Designing a minibinder for a phage tail completion and sheath stabilizer protein

The surface this binder covers is a set of strands and neighbouring loops, where hydrophobic side chains lie among polar and charged ones. It belongs to the tail completion and sheath stabilizer protein of an uncultured Caudovirales phage. The binder has 64 residues in three helices.

Target sequence: MTIKQLISSHVAIMSANSMTYTFLHSETQFQNLMADEQLLPCVYLDMPMKYTPMIMSTGAFQKTYICVALFLFKSELDDNDTQQESIFVQAEAAQREFQISLENDVNNVRDLKVDTCVQVQNLFDTNMSGIMMPFTLRMINEDGVCL

Starting binder: SKKNKKRLKSTISFMFIRISSYYGGLEGLEKFLGKLDNMSEEELEEVEKEMRKEYKEFLREIRQ

All structures and binding effects here are computed by a model, and none is measured. Each trial alters the current lead, the best design so far, which is initially the starting binder. Substitutions always refer to the binder.

Problem: How does the variant with R7H and I62M compare with the current lead in affinity?

Solution: It is predicted to fall short, so the lead stands. In helix 1, Arg7 rests against target Asn122 and forms a salt bridge with target Asp125. The shorter, mostly neutral histidine loses that bridge, and the binder's Lys3 and Thr11 lose hydrogen bonds to the target backbone. These losses probably outweigh the new contact between Met62, in helix 3, and target Glu27.

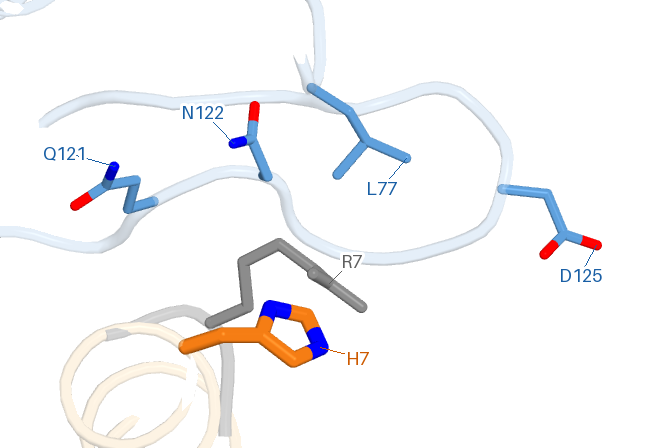
R7H near target Gln121, Asn122 and Asp125, with the old side chain gray, the new one orange and target residues blue. Here and below, any dashes link polar atoms that lie close in one sampled model; the description keeps to bonds found in a majority of the models.

Problem: After R7G and L26I, how well does this binder bind?

Solution: Less well, the model predicts, and neither is kept. Glycine has no side chain to pair with target Asp125. In the binder's loop, Leu26 lies against target Pro134, whereas the differently branched isoleucine only grazes target Asp115. Either loss could be responsible.

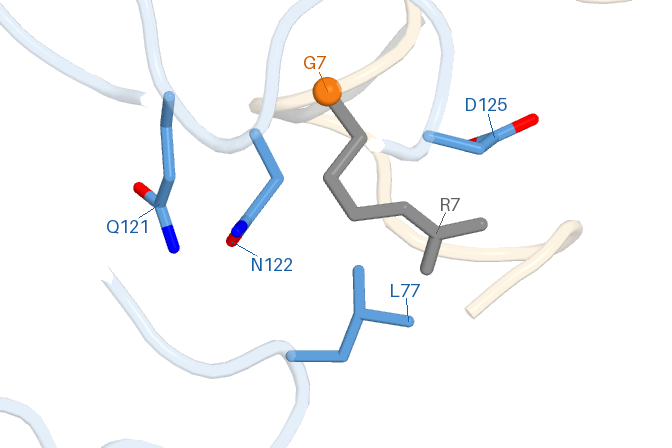
R7G near target Gln121, Asn122 and Asp125.

Problem: Would skipping K6N with L29Y mean missing a better binder?

Solution: Yes, predicted binding improves, and this becomes the current lead. In helix 2, Leu29 hardly reaches target Thr116, but tyrosine covers target Asp115, Thr116 and Pro134 and hydrogen bonds to the Thr116 backbone. In helix 1, Asn6 keeps lysine's contact with target Gln121 and adds a hydrogen bond. Both the broad ring and the amide plausibly help.

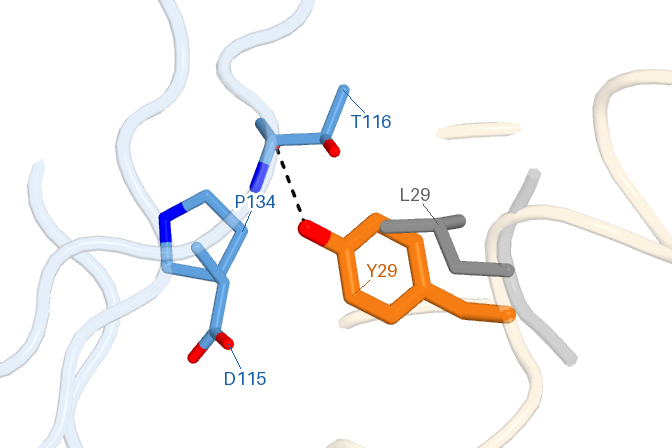
L29Y with target Asp115, Thr116 and Pro134.

Problem: Is the variant with S13T and Y23A likely to gain or lose affinity?

Solution: It is expected to lose affinity and is set aside. In helix 1, Thr13 settles against target Met132, which serine only brushes, while position 23 has little contact before or after. Elsewhere, the binder's Ile17 leaves target Pro134, and its Leu26 leaves target Ile66 and Asp115. The cost may therefore be indirect, through a shift in neighbouring packing.

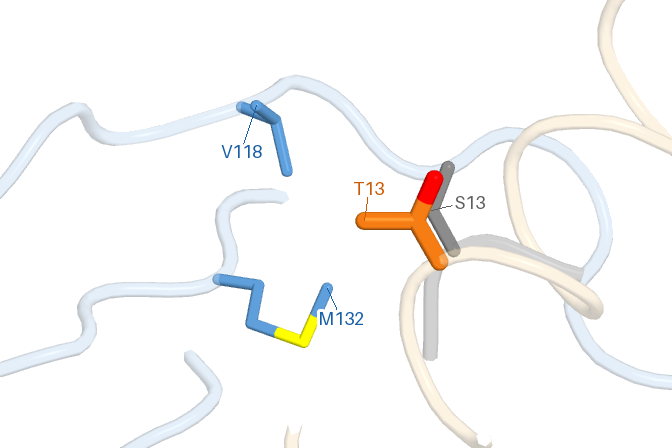
S13T with target Val118 and Met132.

Problem: True or false: I17Y with R18K changes binding very little.

Solution: False; predicted binding deteriorates sharply, and the lead stays. Both helix 1 positions keep their partners: target Val68, Met132 and Pro134 for residue 17, and salt bridges to target Glu27 and Asp46 for residue 18. However, the binder's Phe14 loses target Phe30, and its Leu26 loses target Ile66 and Asp115. The bulkier tyrosine may unseat the helix, though lysine could also be a poor stand-in for arginine.

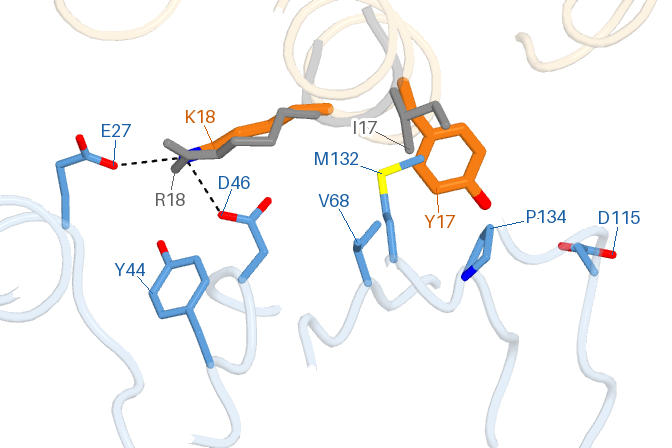
I17Y and R18K with target Glu27, Asp46, Val68, Met132 and Pro134.

Problem: Would ordering S13A with Y29W give me a better binder?

Solution: Yes, according to the prediction, and both are carried forward. Trp29 retains tyrosine's contacts and backbone hydrogen bond while extending to target Val118 and Met132. The binder's Leu33 gains contact with target Thr116 as its Glu30 lets go. Ala13 only skims target Met132, so the larger ring covering hydrophobic surface is the likelier cause, although it is not tested alone.

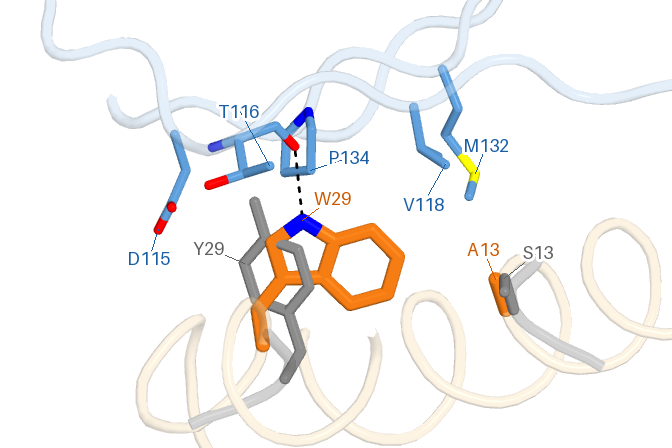
Y29W and S13A with target Thr116, Val118, Met132 and Pro134.

Problem: How does S10T with I17V measure up to the current lead?

Solution: Its computed affinity falls far short, and both are discarded. In helix 1, Thr10 keeps serine's hydrogen bond to the target Gln121 backbone, but its packing moves from target Val120 and Gln121 to Val120 and Leu123. Val17 touches the same residues as isoleucine. An added methyl might crowd one site and a missing one loosen the other, but the contacts do not explain so large a drop.

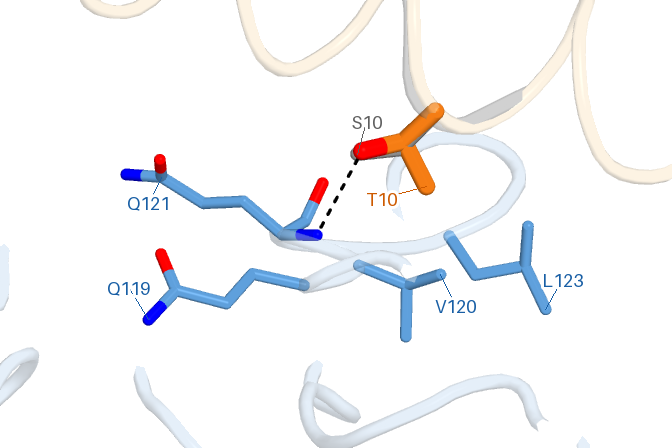
S10T with target Val120, Gln121 and Leu123.

Problem: With G24I and R63H in place, how well does the design bind?

Solution: About as well as before in the model, so the lead is unchanged. In the binder's loop, Gly24 is at the fringe of the interface, and isoleucine finds no stable partner. Near the binder's end, His63 replaces arginine's salt bridge to target Glu27 with simple contact, suggesting that this bridge contributes little.

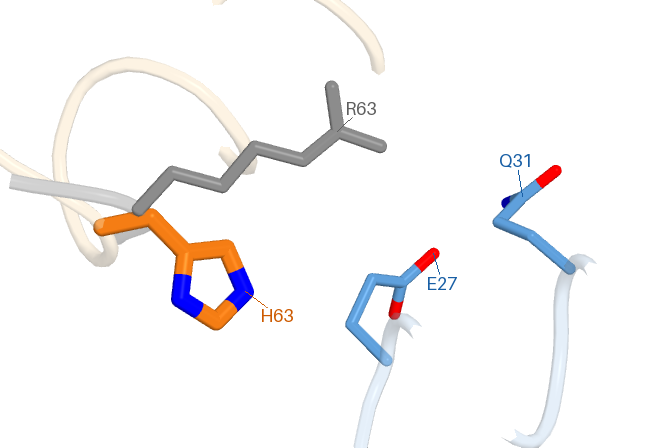
R63H with target Glu27 and Gln31.

Problem: I'm tempted to drop L26K with R63S. Would I miss a better binder?

Solution: No, drop it; predicted binding declines steeply. Lys26 gains a salt bridge to target Asp115 but abandons leucine's place against target Ile66, Pro134 and Phe135. The binder's Trp29 also loses its hydrogen bond and its contact with target Met132. Ser63 gives up the bridge to target Glu27, but that seemed dispensable with histidine, which points to lost hydrophobic packing as the main cost.

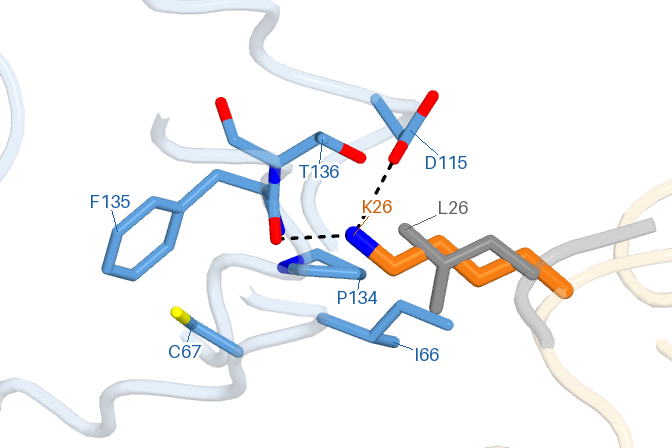
L26K with target Ile66, Asp115, Pro134 and Phe135.

Problem: Should M15T with Y23Q gain or lose affinity?

Solution: Likely neither; modelled affinity holds, and the lead is retained. In helix 1, Met15 leans on target Phe124, which the shorter threonine scarcely reaches. Binder residue 23 only grazes target Lys50 as either tyrosine or glutamine. Neither original side chain appears essential.

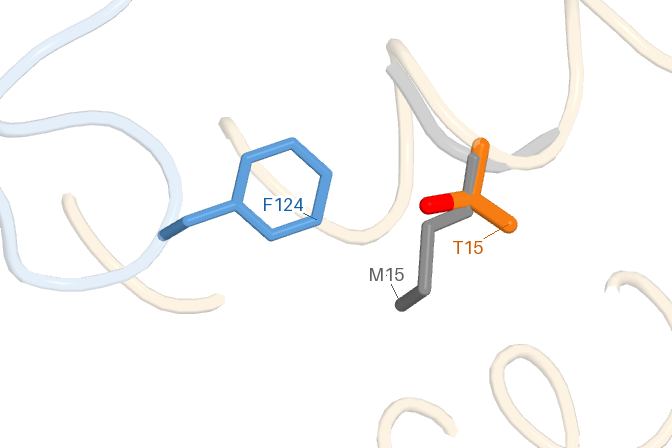
M15T with target Phe124.

Problem: True or false: S21K with F58Y leaves binding much as it is.

Solution: False; predicted binding improves, making this the current lead. In helix 1, Ser21 makes only glancing contacts. Lysine stretches along target Ile66, Cys67 and Val68, forms a salt bridge with target Asp46 and hydrogen bonds to the target Pro48 backbone. Its hydrocarbon stem and charged tip seem well matched to this mixed surface. Tyr58 in helix 3 comes just within reach of the target, unlike phenylalanine, and probably contributes less.

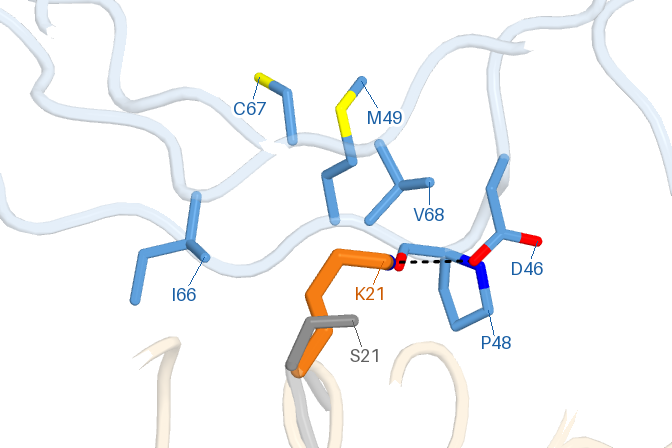
S21K with target Asp46, Pro48, Ile66, Cys67 and Val68.

Problem: Would T11N with E27D give me a better binder than I have now?

Solution: No, a predicted equivalent, and neither is adopted. Like threonine, Asn11 in helix 1 sits against target Phe124 and hydrogen bonds to its backbone, so either small polar residue seems to serve. The binder's loop residue 27 has no lasting target contact in either form.

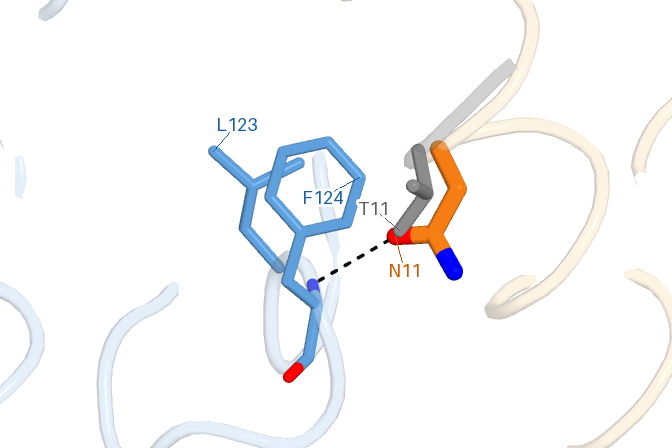
T11N with target Leu123 and Phe124.

Problem: How does T11N paired with G24F compare with the current lead?

Solution: It falls far short in predicted affinity and is not kept. Asn11 again preserves threonine's contacts, so suspicion falls on Phe24, which finds no steady partner. The binder's Lys21 loses its hydrogen bond to target Pro48 and its packing against target Asp46 and Cys67. Since isoleucine is tolerated at position 24, the aromatic ring may disturb the loop in a way that merely replacing glycine does not.

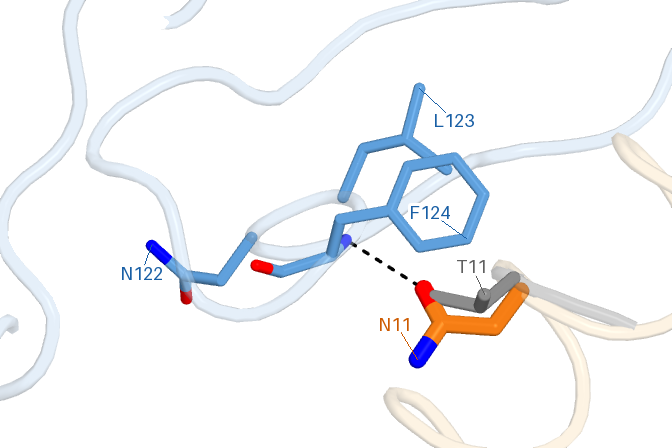
T11N with target Asn122, Leu123 and Phe124.

Problem: After K21M and Q64R, how well does this binder bind?

Solution: Much less well, by prediction, so the lead stands. Met21 still lies along target Ile66, Cys67 and Val68 but cannot make lysine's salt bridge or hydrogen bond. The binder's terminal residue 64 has no stable contact either way. Methionine is close to lysine in size, so the charged tip is probably what matters.

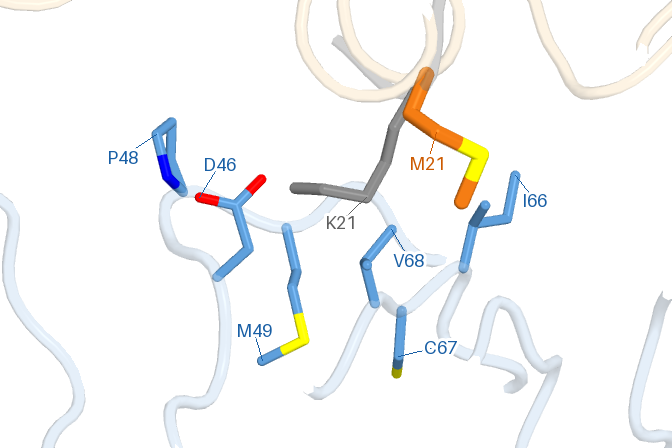
K21M with target Asp46, Pro48, Ile66, Cys67 and Val68.

Problem: Would leaving out N6S with L26E cost me a better binder?

Solution: No, leave it out; computed binding declines greatly. Ser6 still hydrogen bonds to target Gln121, though without asparagine's packing. Glu26 loses all of leucine's contacts, and the binder's Trp29 comes away from target Thr116 and Val118. A carboxylate is probably unwelcome on a hydrophobic patch beside the target's acidic Asp115.

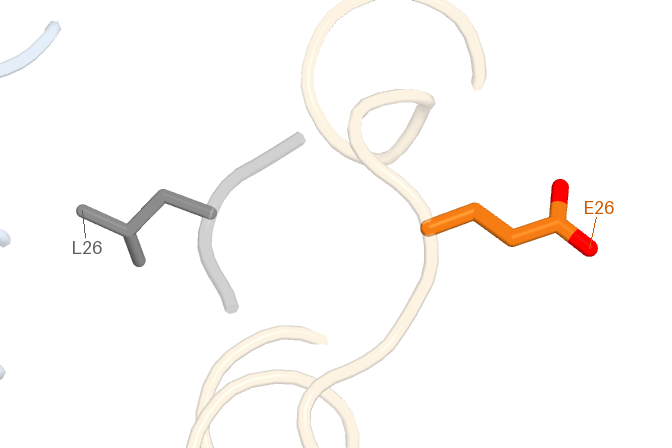
L26E, with the old binder laid onto the new pose.

Problem: Is L26F with R60K likely to raise or lower affinity?

Solution: Neither; affinity is expected to hold, and the lead stays. Phe26 keeps leucine's partners and adds target Val68 and Asp115, while residue 60 in helix 3 remains out of steady contact. The patch seems to accept a larger hydrophobic side chain without rewarding it.

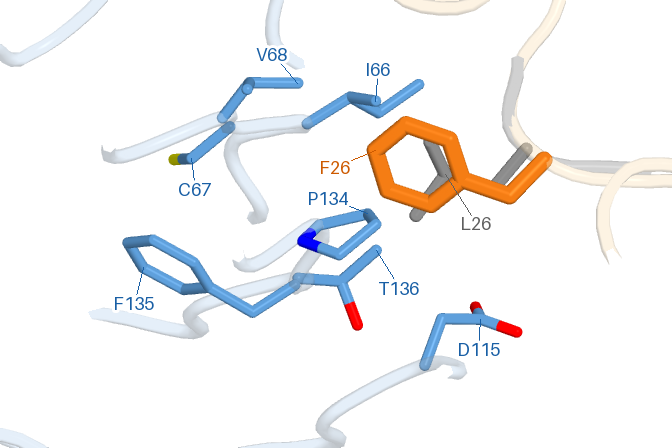
L26F with target Ile66, Val68, Asp115, Pro134 and Phe135.

Problem: True or false: N6T with S10Y makes little difference to binding.

Solution: False; predicted binding deteriorates severely, and the pair is rejected. In the lead, Asn6 and Ser10 both hydrogen bond to target Gln121. The model cannot place the variant reliably, so its contacts are unknown. Tyrosine may be too large where serine fits against the target loop, an inference consistent with the S10T trial.

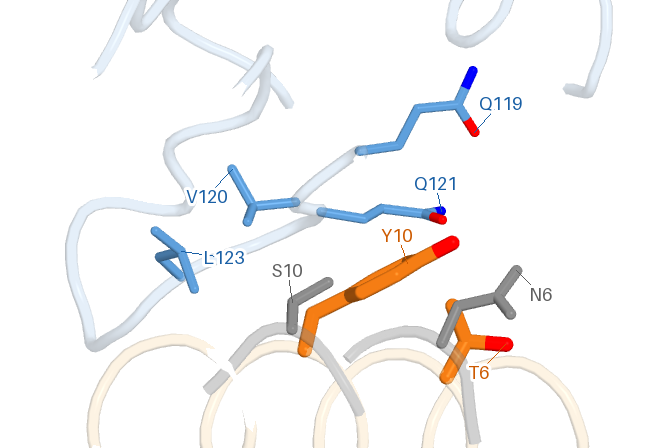
S10Y and N6T with target Gln119, Val120, Gln121 and Leu123.

Problem: Would ordering W29H with E30Q improve on my binder?

Solution: No, it is predicted to be far worse, and the lead is unchanged. His29 holds none of tryptophan's contacts, and the binder's Leu26 slips off target Ile66 and Pro134. In helix 2, Gln30 hydrogen bonds to target Thr116, which glutamate only brushes, but this apparently cannot replace the large ring's packing.

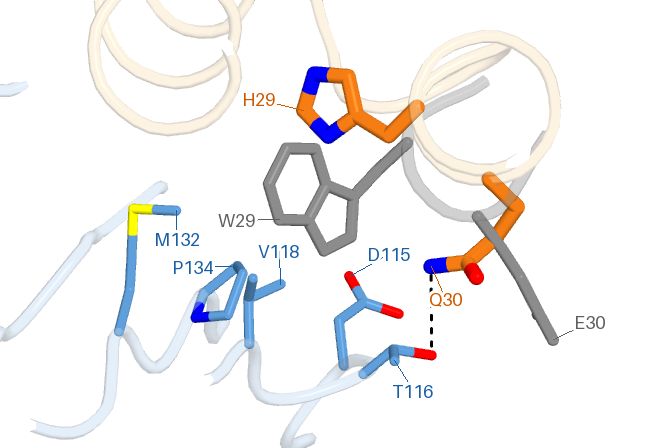
W29H and E30Q with target Asp115, Thr116, Val118, Met132 and Pro134.

Problem: How does the affinity of the R7E and K21E variant compare with the current lead's?

Solution: It is predicted to fall far below, and neither substitution is kept. Both turn a salt bridge into a meeting of negative charges, Glu7 with target Asp125 and Glu21 with target Asp46. Glu21 also loses lysine's packing and hydrogen bond. Repulsion and lost contacts probably outweigh a new hydrogen bond from Glu7 to target Asn122 and a bridge from the binder's Lys3 to target Asp125.

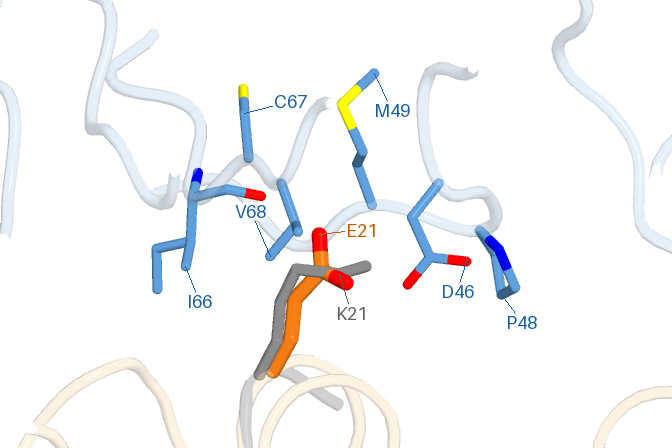
K21E with target Asp46, Pro48, Ile66, Cys67 and Val68.

The best design overall carries K6N, S13A, S21K, L29W (by way of tyrosine) and F58Y. It is predicted to bind far better than the starting binder, and its interface is modelled with confidence.

Final binder: SKKNKNRLKSTIAFMFIRISKYYGGLEGWEKFLGKLDNMSEEELEEVEKEMRKEYKEYLREIRQ

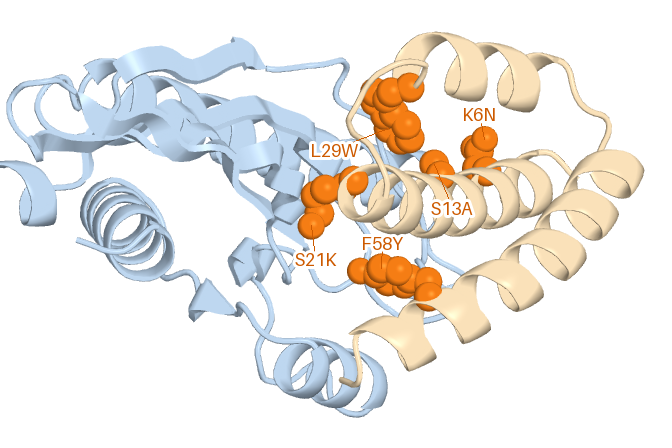
The whole final complex, with the target pale blue, the binder pale orange and side chains that differ from the start as orange spheres.

The predictions favor a binder that covers the target's hydrophobic surface and meets its acidic residues with positive charge. Helix 1 carries most of the interface. Its Phe14, never varied, lies among target Phe30, Leu70, Leu123, Phe124 and Met132, and its Ile17 covers target Val68 and Met132. Around them, binder Arg7 pairs with target Asp125, binder Arg18 with target Glu27 and Asp46, and binder Lys21 with target Asp46. Small polar residues at binder positions 6, 10 and 11 hydrogen bond to the target loop. Beyond that helix, the model favors leucine or phenylalanine at 26 and tryptophan at 29.

Because substitutions come in pairs, individual blame is inferred. Still, the predictions argue against removing the positive charge at binder position 7 or 21, enlarging Ser10, resizing Ile17, placing phenylalanine at 24, putting either charge at 26, or shrinking the ring at 29.